Mutating a minibinder against a DUF1016 family protein

The target is a DUF1016 family protein from Bacteroidota, possibly a single domain of it: MEKNATNVVLVSEIKTLIEQSKQQLAVVVNATMSELYWRIGKRINQELIHLESNEKYGKQIVATLWRQLESEYGSSFSEKNLRRMMQFAKVFPDEKIVVSMIRNLSWSHIKELLQLDKTNFRVAEYLTLLPPQEVL

The starting binder is: EEEEEEEEEQISLEEFRKLLKFGKKYLEKQGYKDPGYQDVAIIMAKAYNNEWLRELVKALKEGDEEKAEEALKKMLEYARQ

This is the structural model for those sequences.
Amino acid sequence: MEKNATNVVLVSEIKTLIEQSKQQLAVVVNATMSELYWRIGKRINQELIHLESNEKYGKQIVATLWRQLESEYGSSFSEKNLRRMMQFAKVFPDEKIVVSMIRNLSWSHIKELLQLDKTNFRVAEYLTLLPPQEVL
Amino acid sequence: EEEEEEEEEQISLEEFRKLLKFGKKYLEKQGYKDPGYQDVAIIMAKAYNNEWLRELVKALKEGDEEKAEEALKKMLEYARQ
């Protein structure tokens, strides 16, 4: 008489299927957006290379971009987030590493890493305690 | 409001922070010169399909430093290939 035990199990299983599909989609979306953010940061950094003597102009480019992008594409393109995209591309210039990284890490994880890391990125090729190996 | 679900693949921010700090300390212990958090992240990226990452996260969650070091050692060996 009590609970519809079969109904409860059925509902629970369907909810699990729904949540699993949502999580799978969220992972794909997050990875796609993180790669986009890396590419945006890289493109902005490339533009600024030719303006190395004018830091004020570089800040104006970022300020202009976020207003236009946020207006059309949403809050993900805030000025702070654009600066994080630029930092991301500067710290991790190797696309192969980035693609592998975003499979395991969300944009939030990447922002946390960037906040914690050293300002000068270096390849770990000088891990000299053990026999030299390619570390990419 | 809080789900008590078992998240299988996505590491939490707190777990990630602990992993980064543990990994940096491990690299220092092994004699690597001036390791940073980016070095740990590169190891994770190169070993992303390695079950040792999952073992590392689990060991850190349980506070089992010996298992965590073993997992990280395996990940580093894989990443160096």

Every structure here is predicted, and every verdict on binding is computed from those structures rather than measured.

Step 1. Problem: Binder L13, in helix 1, rests on target H109, loop residue Y32 on target L127 and L130, and Q38, in helix 2, on target F92 and F121. What do L13N, Y32F and Q38L do together? Solution: The design ranks far lower. N13 hydrogen-bonds to target S108, F32 only grazes the target, and L38 gains nonpolar neighbors. Weaker packing at 13 and 32 may outweigh that gain. Only steps that rank higher are kept, so the starting design remains the baseline.

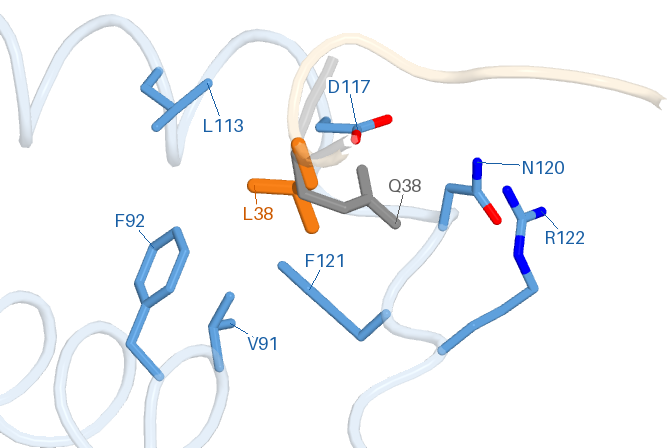
Q38L is shown near target V91, F92, L113 and D117, with the old side chain gray, the new one orange and target residues blue. Throughout, dashed lines are the polar contacts of just the one model drawn; some don't hold up in repeat predictions, and the text doesn't count them.

Step 2. Problem: R17, in helix 1, packs against target E112 and forms a salt bridge with it. M44 and L53, in helices 2 and 3, just brush target N104. How do R17W, M44L and L53F fare? Solution: By the model, binding is far less likely. No reliable pose emerges, so contacts cannot explain the result, though uncharged tryptophan could not preserve the salt bridge.

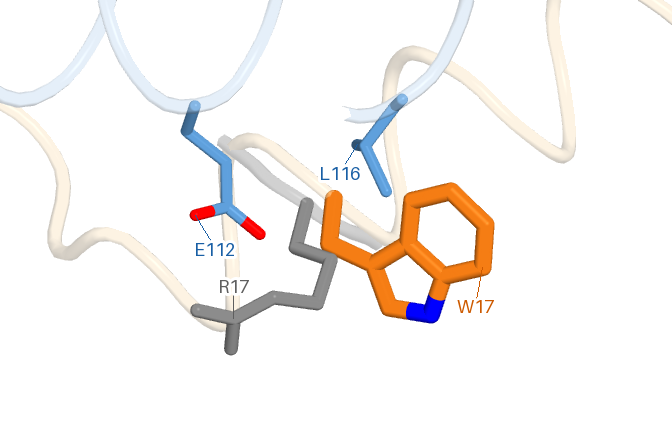
R17W is shown with target E112 and L116.

Step 3. Problem: Loop residue E7 has no lasting contact, L13 lies on target H109, and loop residue K33 meets target Y126 through packing and a backbone hydrogen bond. What follows from E7R, L13S and K33L? Solution: The ranking falls steeply. R7 hardly reaches the target, S13 sits against target E112 instead, and L33 disengages. Binder F16 also loses target L113, suggesting that helix 1 is less well seated.

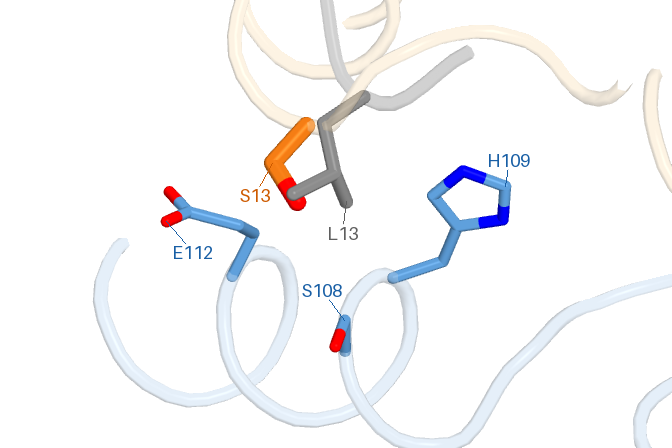
L13S is shown with target S108, H109 and E112.

Step 4. Problem: G36, just before helix 2, skims target R122, while Y37 packs on target L116 and D117. Where do G36R and Y37L place the design? Solution: Below the baseline. L37 keeps the same partners, and R36 hydrogen-bonds to the backbone of target N120 but brings positive charge near R122. Either that repulsion or the missing aromatic ring could be the cost.

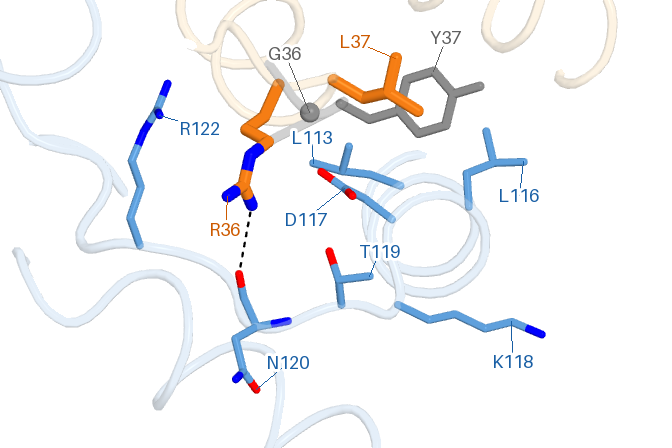
Y37L and G36R are shown with target L116, D117, N120 and R122.

Step 5. Problem: Q38 lies against target F92 and F121, and loop residue Y48 against target R103 and N104. What happens with Q38N and Y48L? Solution: The model finds this design less likely to bind. N38 contacts target V91, F92 and D117 but not F121, and L48 makes only glancing contact. The binder shifts and its D39 loses a salt bridge to target R122, which may contribute.

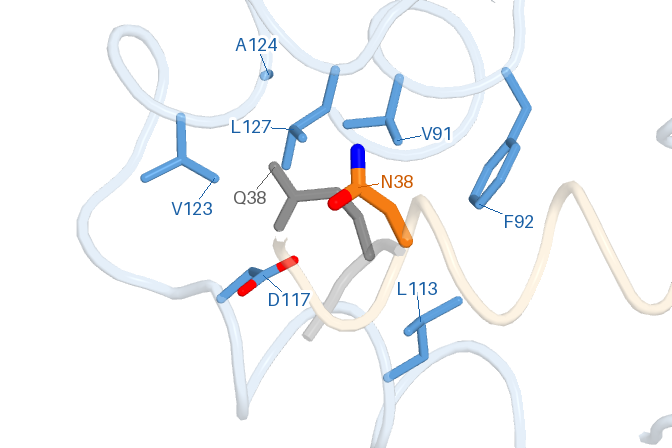
Q38N is shown with target V91, F92 and D117.

Step 6. Problem: Loop residue D34 hydrogen-bonds through its backbone to target R122, and R80, in helix 4, grazes target L130 and P131. What is the effect of D34K and R80Y? Solution: The rank is essentially unchanged, and the baseline stays. K34 only brushes R122, Y80 holds no contact, and binder I42 picks up target Y126. Neither original side chain seems essential here.

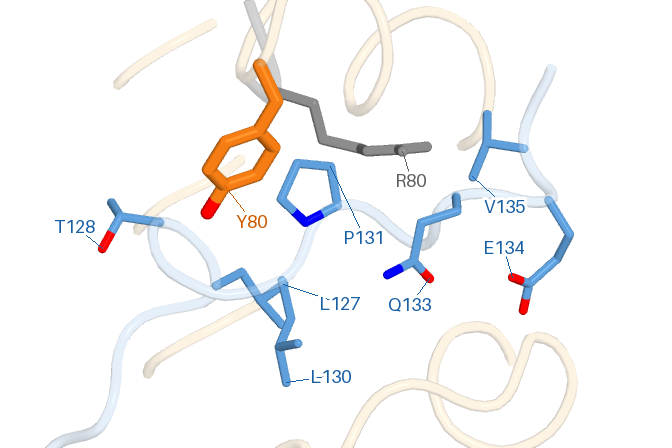
R80Y is shown with target L130, P131 and Q133.

Step 7. Problem: F16, in helix 1, nestles among target L105, H109 and L113. In helix 2, A45 touches target S100 and M101, while K46 has no steady partner. How does the binder take F16W, A45E and K46Y? Solution: It ranks lower. W16 keeps the old partners and adds target E112, E45 hydrogen-bonds to target S100 and N104, and Y46 reaches target I97. These gains do not explain the decline, although larger side chains may be displacing the binder.

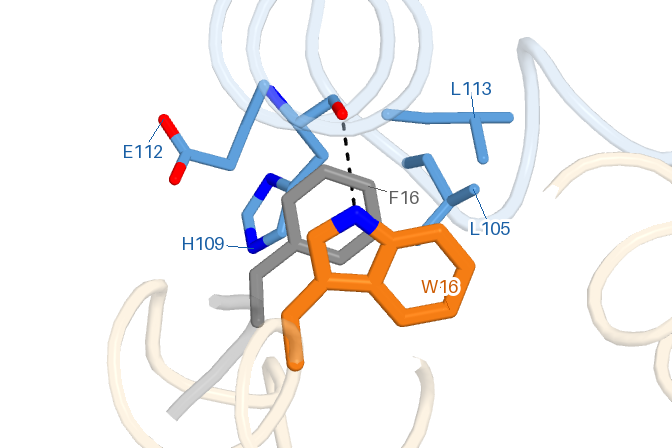
F16W is shown with target L105, H109, E112 and L113.

Step 8. Problem: Q10, in the opening loop, lightly touches the target around N104 and H109, and Q38 packs on target F92 and F121. What comes of Q10V with Q38N? Solution: Predicted binding is less likely. V10 has no lasting contact, and N38 again misses F121. Both steps containing Q38N rank lower, hinting that asparagine is too short here, though it is never tested alone.

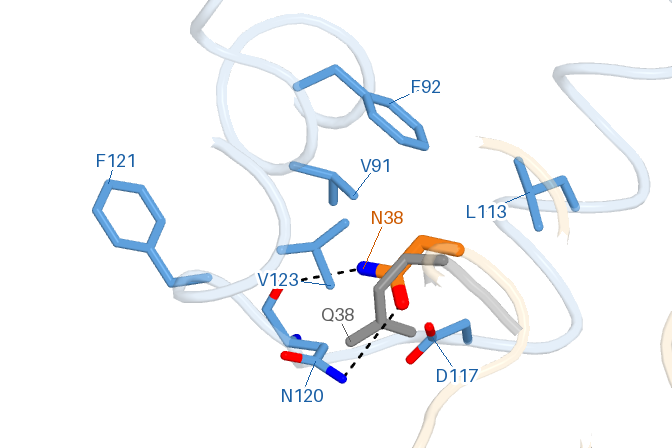
Q38N is shown with target V91, F92, D117 and F121.

Step 9. Problem: Y48 rests on target R103 and N104, and A79, in helix 4, has no stable contact. How do Y48T and A79W compare with the baseline? Solution: They rank lower. T48 loses touch with the target, while W79 settles on target L127 and L130. Those are also the partners of binder Y32, so crowding is one possible cause, alongside the contact lost at 48.

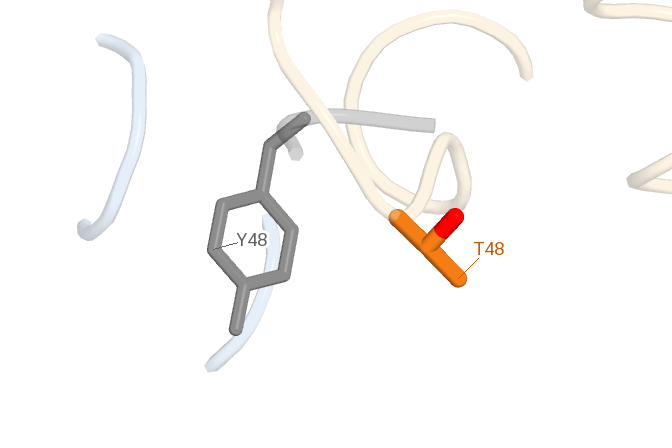
Y48T is shown with the old binder overlaid on the new pose, and no target residue lies near enough to be drawn.

Step 10. Problem: F16 packs among target L105, H109 and L113, while R80 skims target L130 and P131. What do F16Q and R80Y bring? Solution: A far lower rank. Q16 packs and hydrogen-bonds at H109 but leaves both leucines, and Y80 lies on target L130 and P132. Since R80Y was tolerated in step 6, the likelier cause is a polar side chain replacing a ring in a nonpolar site.

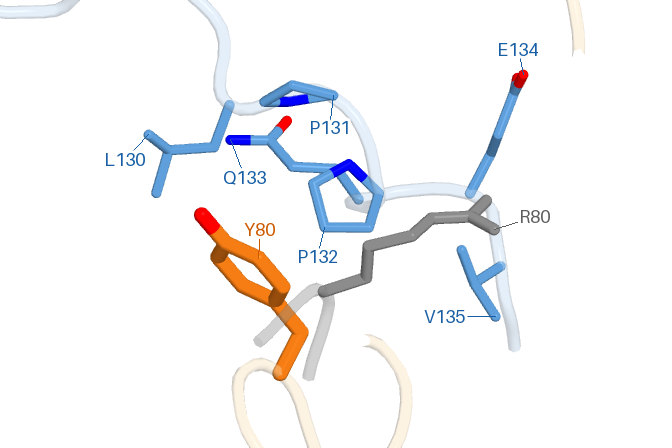
R80Y is shown with target L130, P131 and P132.

Step 11. Problem: Y32 contacts target L127 and L130, and A41, in helix 2, touches target L113. What results from Y32F and A41V? Solution: The design ranks higher and becomes the baseline, carrying both mutations forward. F32 keeps L130, while V41 reaches target F92 and M101 as well as L113. Valine plausibly fills nonpolar space that alanine leaves empty, but the two mutations are not tested separately.

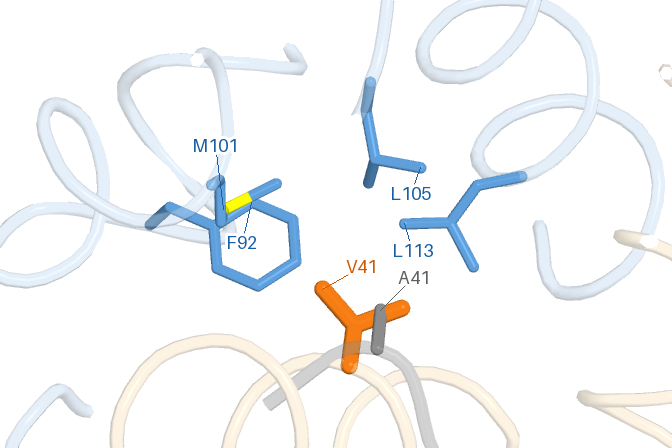
A41V is shown with target F92, M101, L105 and L113.

Step 12. Problem: Q38 now hydrogen-bonds to the backbone of target V91 and R122 and packs on target V91, F92 and F121. I42, also in helix 2, lies on F92. How do Q38Y and I42Q perform? Solution: By the model, they make binding less likely. Y38 trades those backbone partners for target Q87 and packs toward target L113 and L114. Q42 stays on F92, but its polar amide probably suits that ring less than isoleucine does.

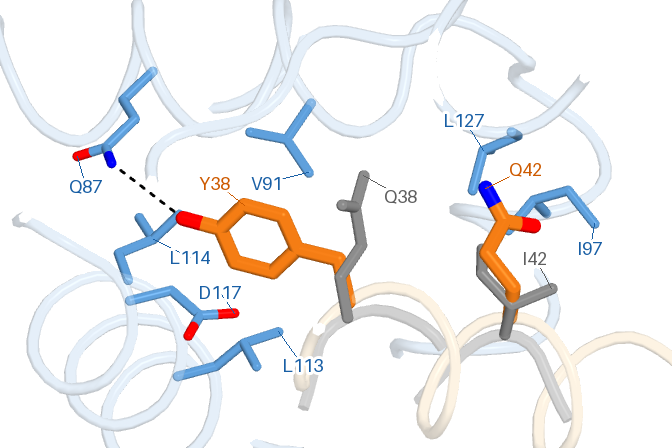
Q38Y and I42Q are shown with target Q87, V91, L113 and D117.

Step 13. Problem: F16 sits among target L105, H109 and L113, and L53 now packs on target N104. What about F16L and L53M? Solution: The design drops far below the baseline. L16 retains only H109, M53 disengages, and binder I11, L13 and R17 all lose packing contacts. Even a nonpolar substitute may lack the reach of phenylalanine, which seems to steady this whole stretch.

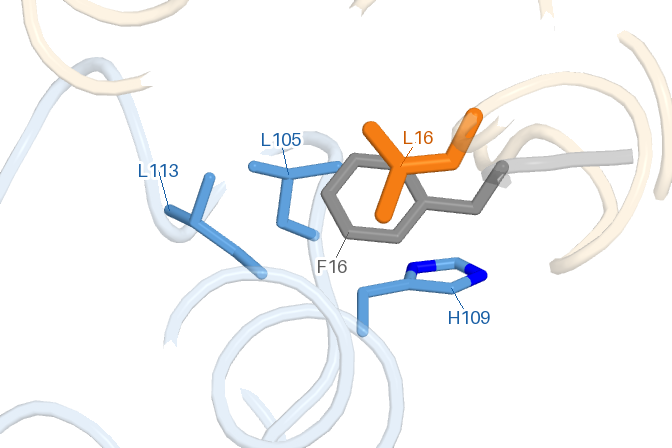
F16L is shown with target L105, H109 and L113.

Step 14. Problem: L13 contacts target S108, H109 and E112. In helix 2, D39 forms a salt bridge with target R122, and I42 packs on target F92. Where do L13I, D39P and I42A lead? Solution: To a much lower rank. I13 keeps its partners, but P39 swaps the salt bridge for packing on target Y126, and A42 falls short of F92. The damage probably lies in helix 2, which proline may also distort.

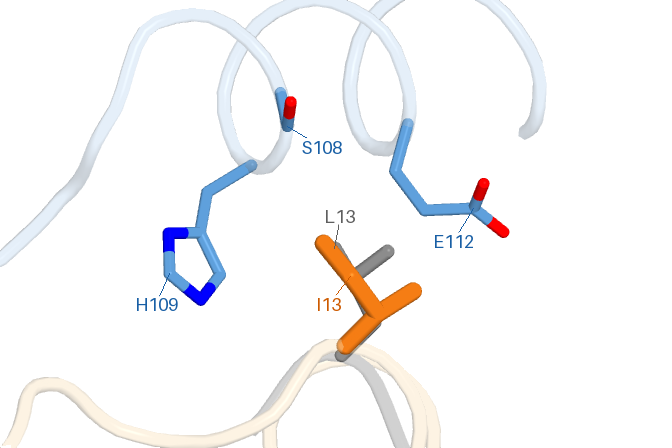
L13I is shown with target S108, H109 and E112.

Step 15. Problem: Loop residue E8 has no steady partner, Y48 packs and hydrogen-bonds with target R103, and L53 touches target N104. What changes with E8Q, Y48W and L53S? Solution: The design ranks about level with the baseline, which stays. Q8 remains free, S53 lets go, and W48 moves onto target N104 and L105. Tryptophan may compensate for the smaller serine, or this edge may simply matter little.

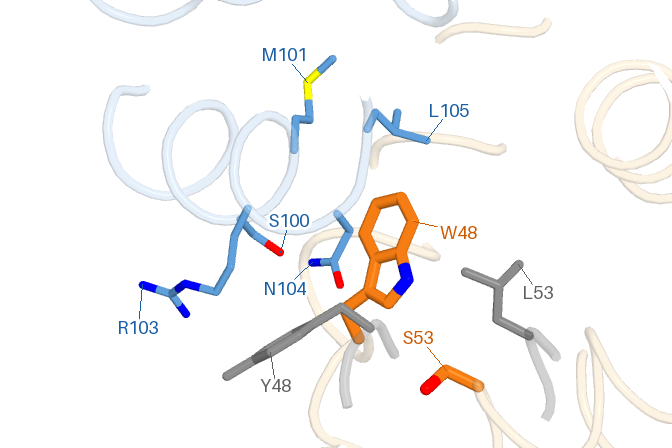
Y48W and L53S are shown with target R103, N104 and L105.

Step 16. Problem: I11, just before helix 1, packs on target H109 and hydrogen-bonds to it through the backbone. Y48 holds target R103. How do I11L and Y48L turn out? Solution: Binding is about as likely as before, by the model, and neither is kept. L11 loses the packing but preserves the backbone bond, while L48 only grazes R103. Tyrosine 48 appears dispensable on this baseline, adding to the suspicion of Q38N in step 5.

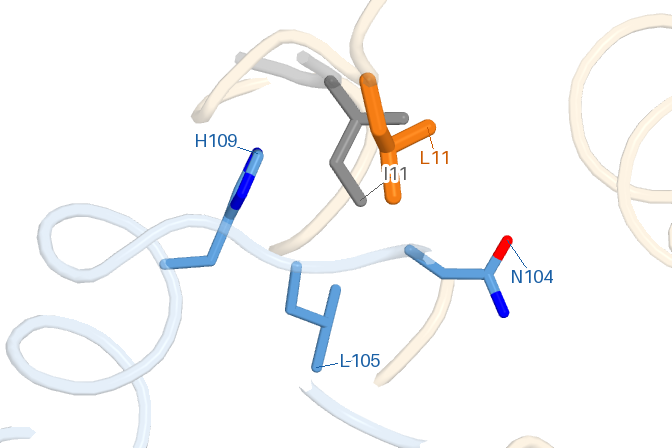
I11L is shown with target N104, L105 and H109.

Step 17. Problem: E8 makes no lasting contact, G36 brushes target D117, and Q38 bonds to the backbone of target V91 and R122 while packing around target F92. What do E8I, G36R and Q38R produce? Solution: A higher rank, and all three enter the baseline. I8 packs on target Q23 and A26. R36 hydrogen-bonds to target T119 and the N120 backbone, despite the like charge of R122. R38 keeps the V91 bond and F92 packing, perhaps because arginine combines a long stem with a polar tip. Credit cannot be divided, and G36R also appeared in the lower-ranked step 4.

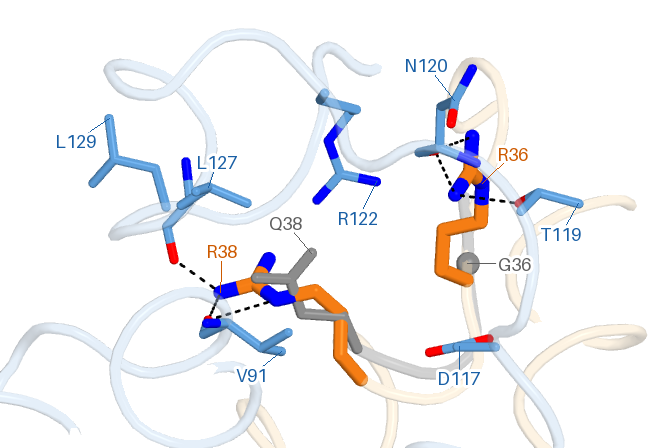
Q38R and G36R are shown with target V91, D117, T119, N120 and R122.

Step 18. Problem: Q10 lightly touches target N104, and I43, in helix 2, packs on target L130. What is the verdict on Q10F and I43N? Solution: The design ranks lower, so the baseline stands. F10 packs on N104, but N43 loses L130. A ring against a polar residue may be poor compensation for a lost nonpolar contact.

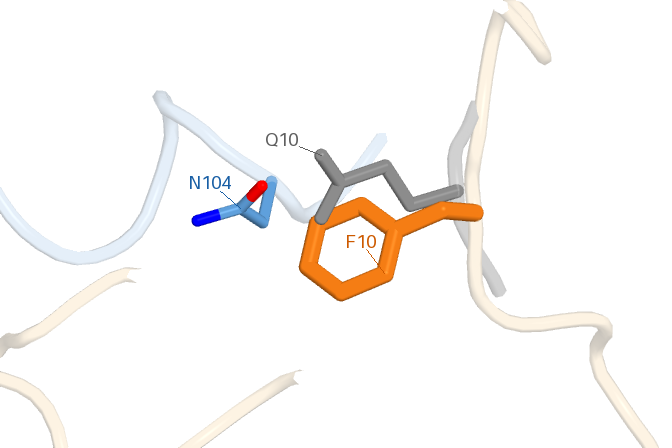
Q10F is shown with target N104.

The best design comes from step 17. It carries E8I, Y32F, G36R, Q38R and A41V, ranks higher than the start and has a confidently predicted interface: EEEEEEEIEQISLEEFRKLLKFGKKYLEKQGFKDPRYRDVVIIMAKAYNNEWLRELVKALKEGDEEKAEEALKKMLEYARQ

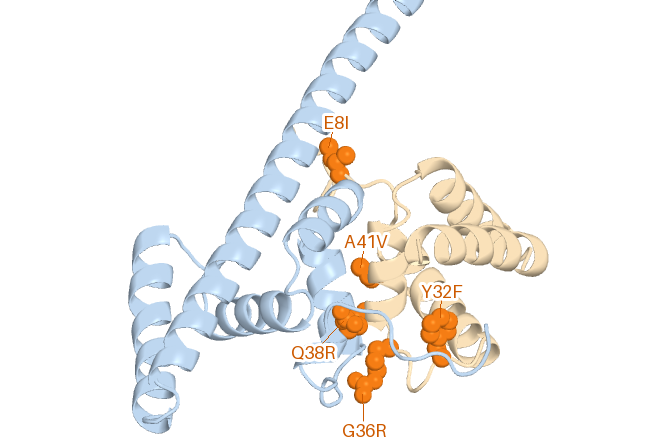
The final complex is shown with the target pale blue, the binder pale orange and the side chains that differ from the start as orange spheres.

The predictions favor well-fitted nonpolar side chains over target F92, M101, L105, H109 and L113. That means phenylalanine at binder position 16, valine at 41 and isoleucine at 42, with leucine at 13 alongside. Binder F32 and I43 extend the packing to target L130, Y37 covers target L116, and I8 reaches target Q23 and A26.

Around this core, the model favors keeping the salt bridges from binder R17 to target E112 and from binder D39 to target R122. Position 38 seems to suit a long side chain that can both pack and donate a hydrogen bond, such as glutamine or arginine. Arginine at 36 works in the final combination, while positions 34, 48 and 80 tolerate some change.

The predictions argue against replacing F16, putting small polar residues at 13 or 43, shortening 38 or 42, and placing proline at 39. Because mutations always come in groups, these preferences are inferences, and added contacts alone do not ensure a higher rank.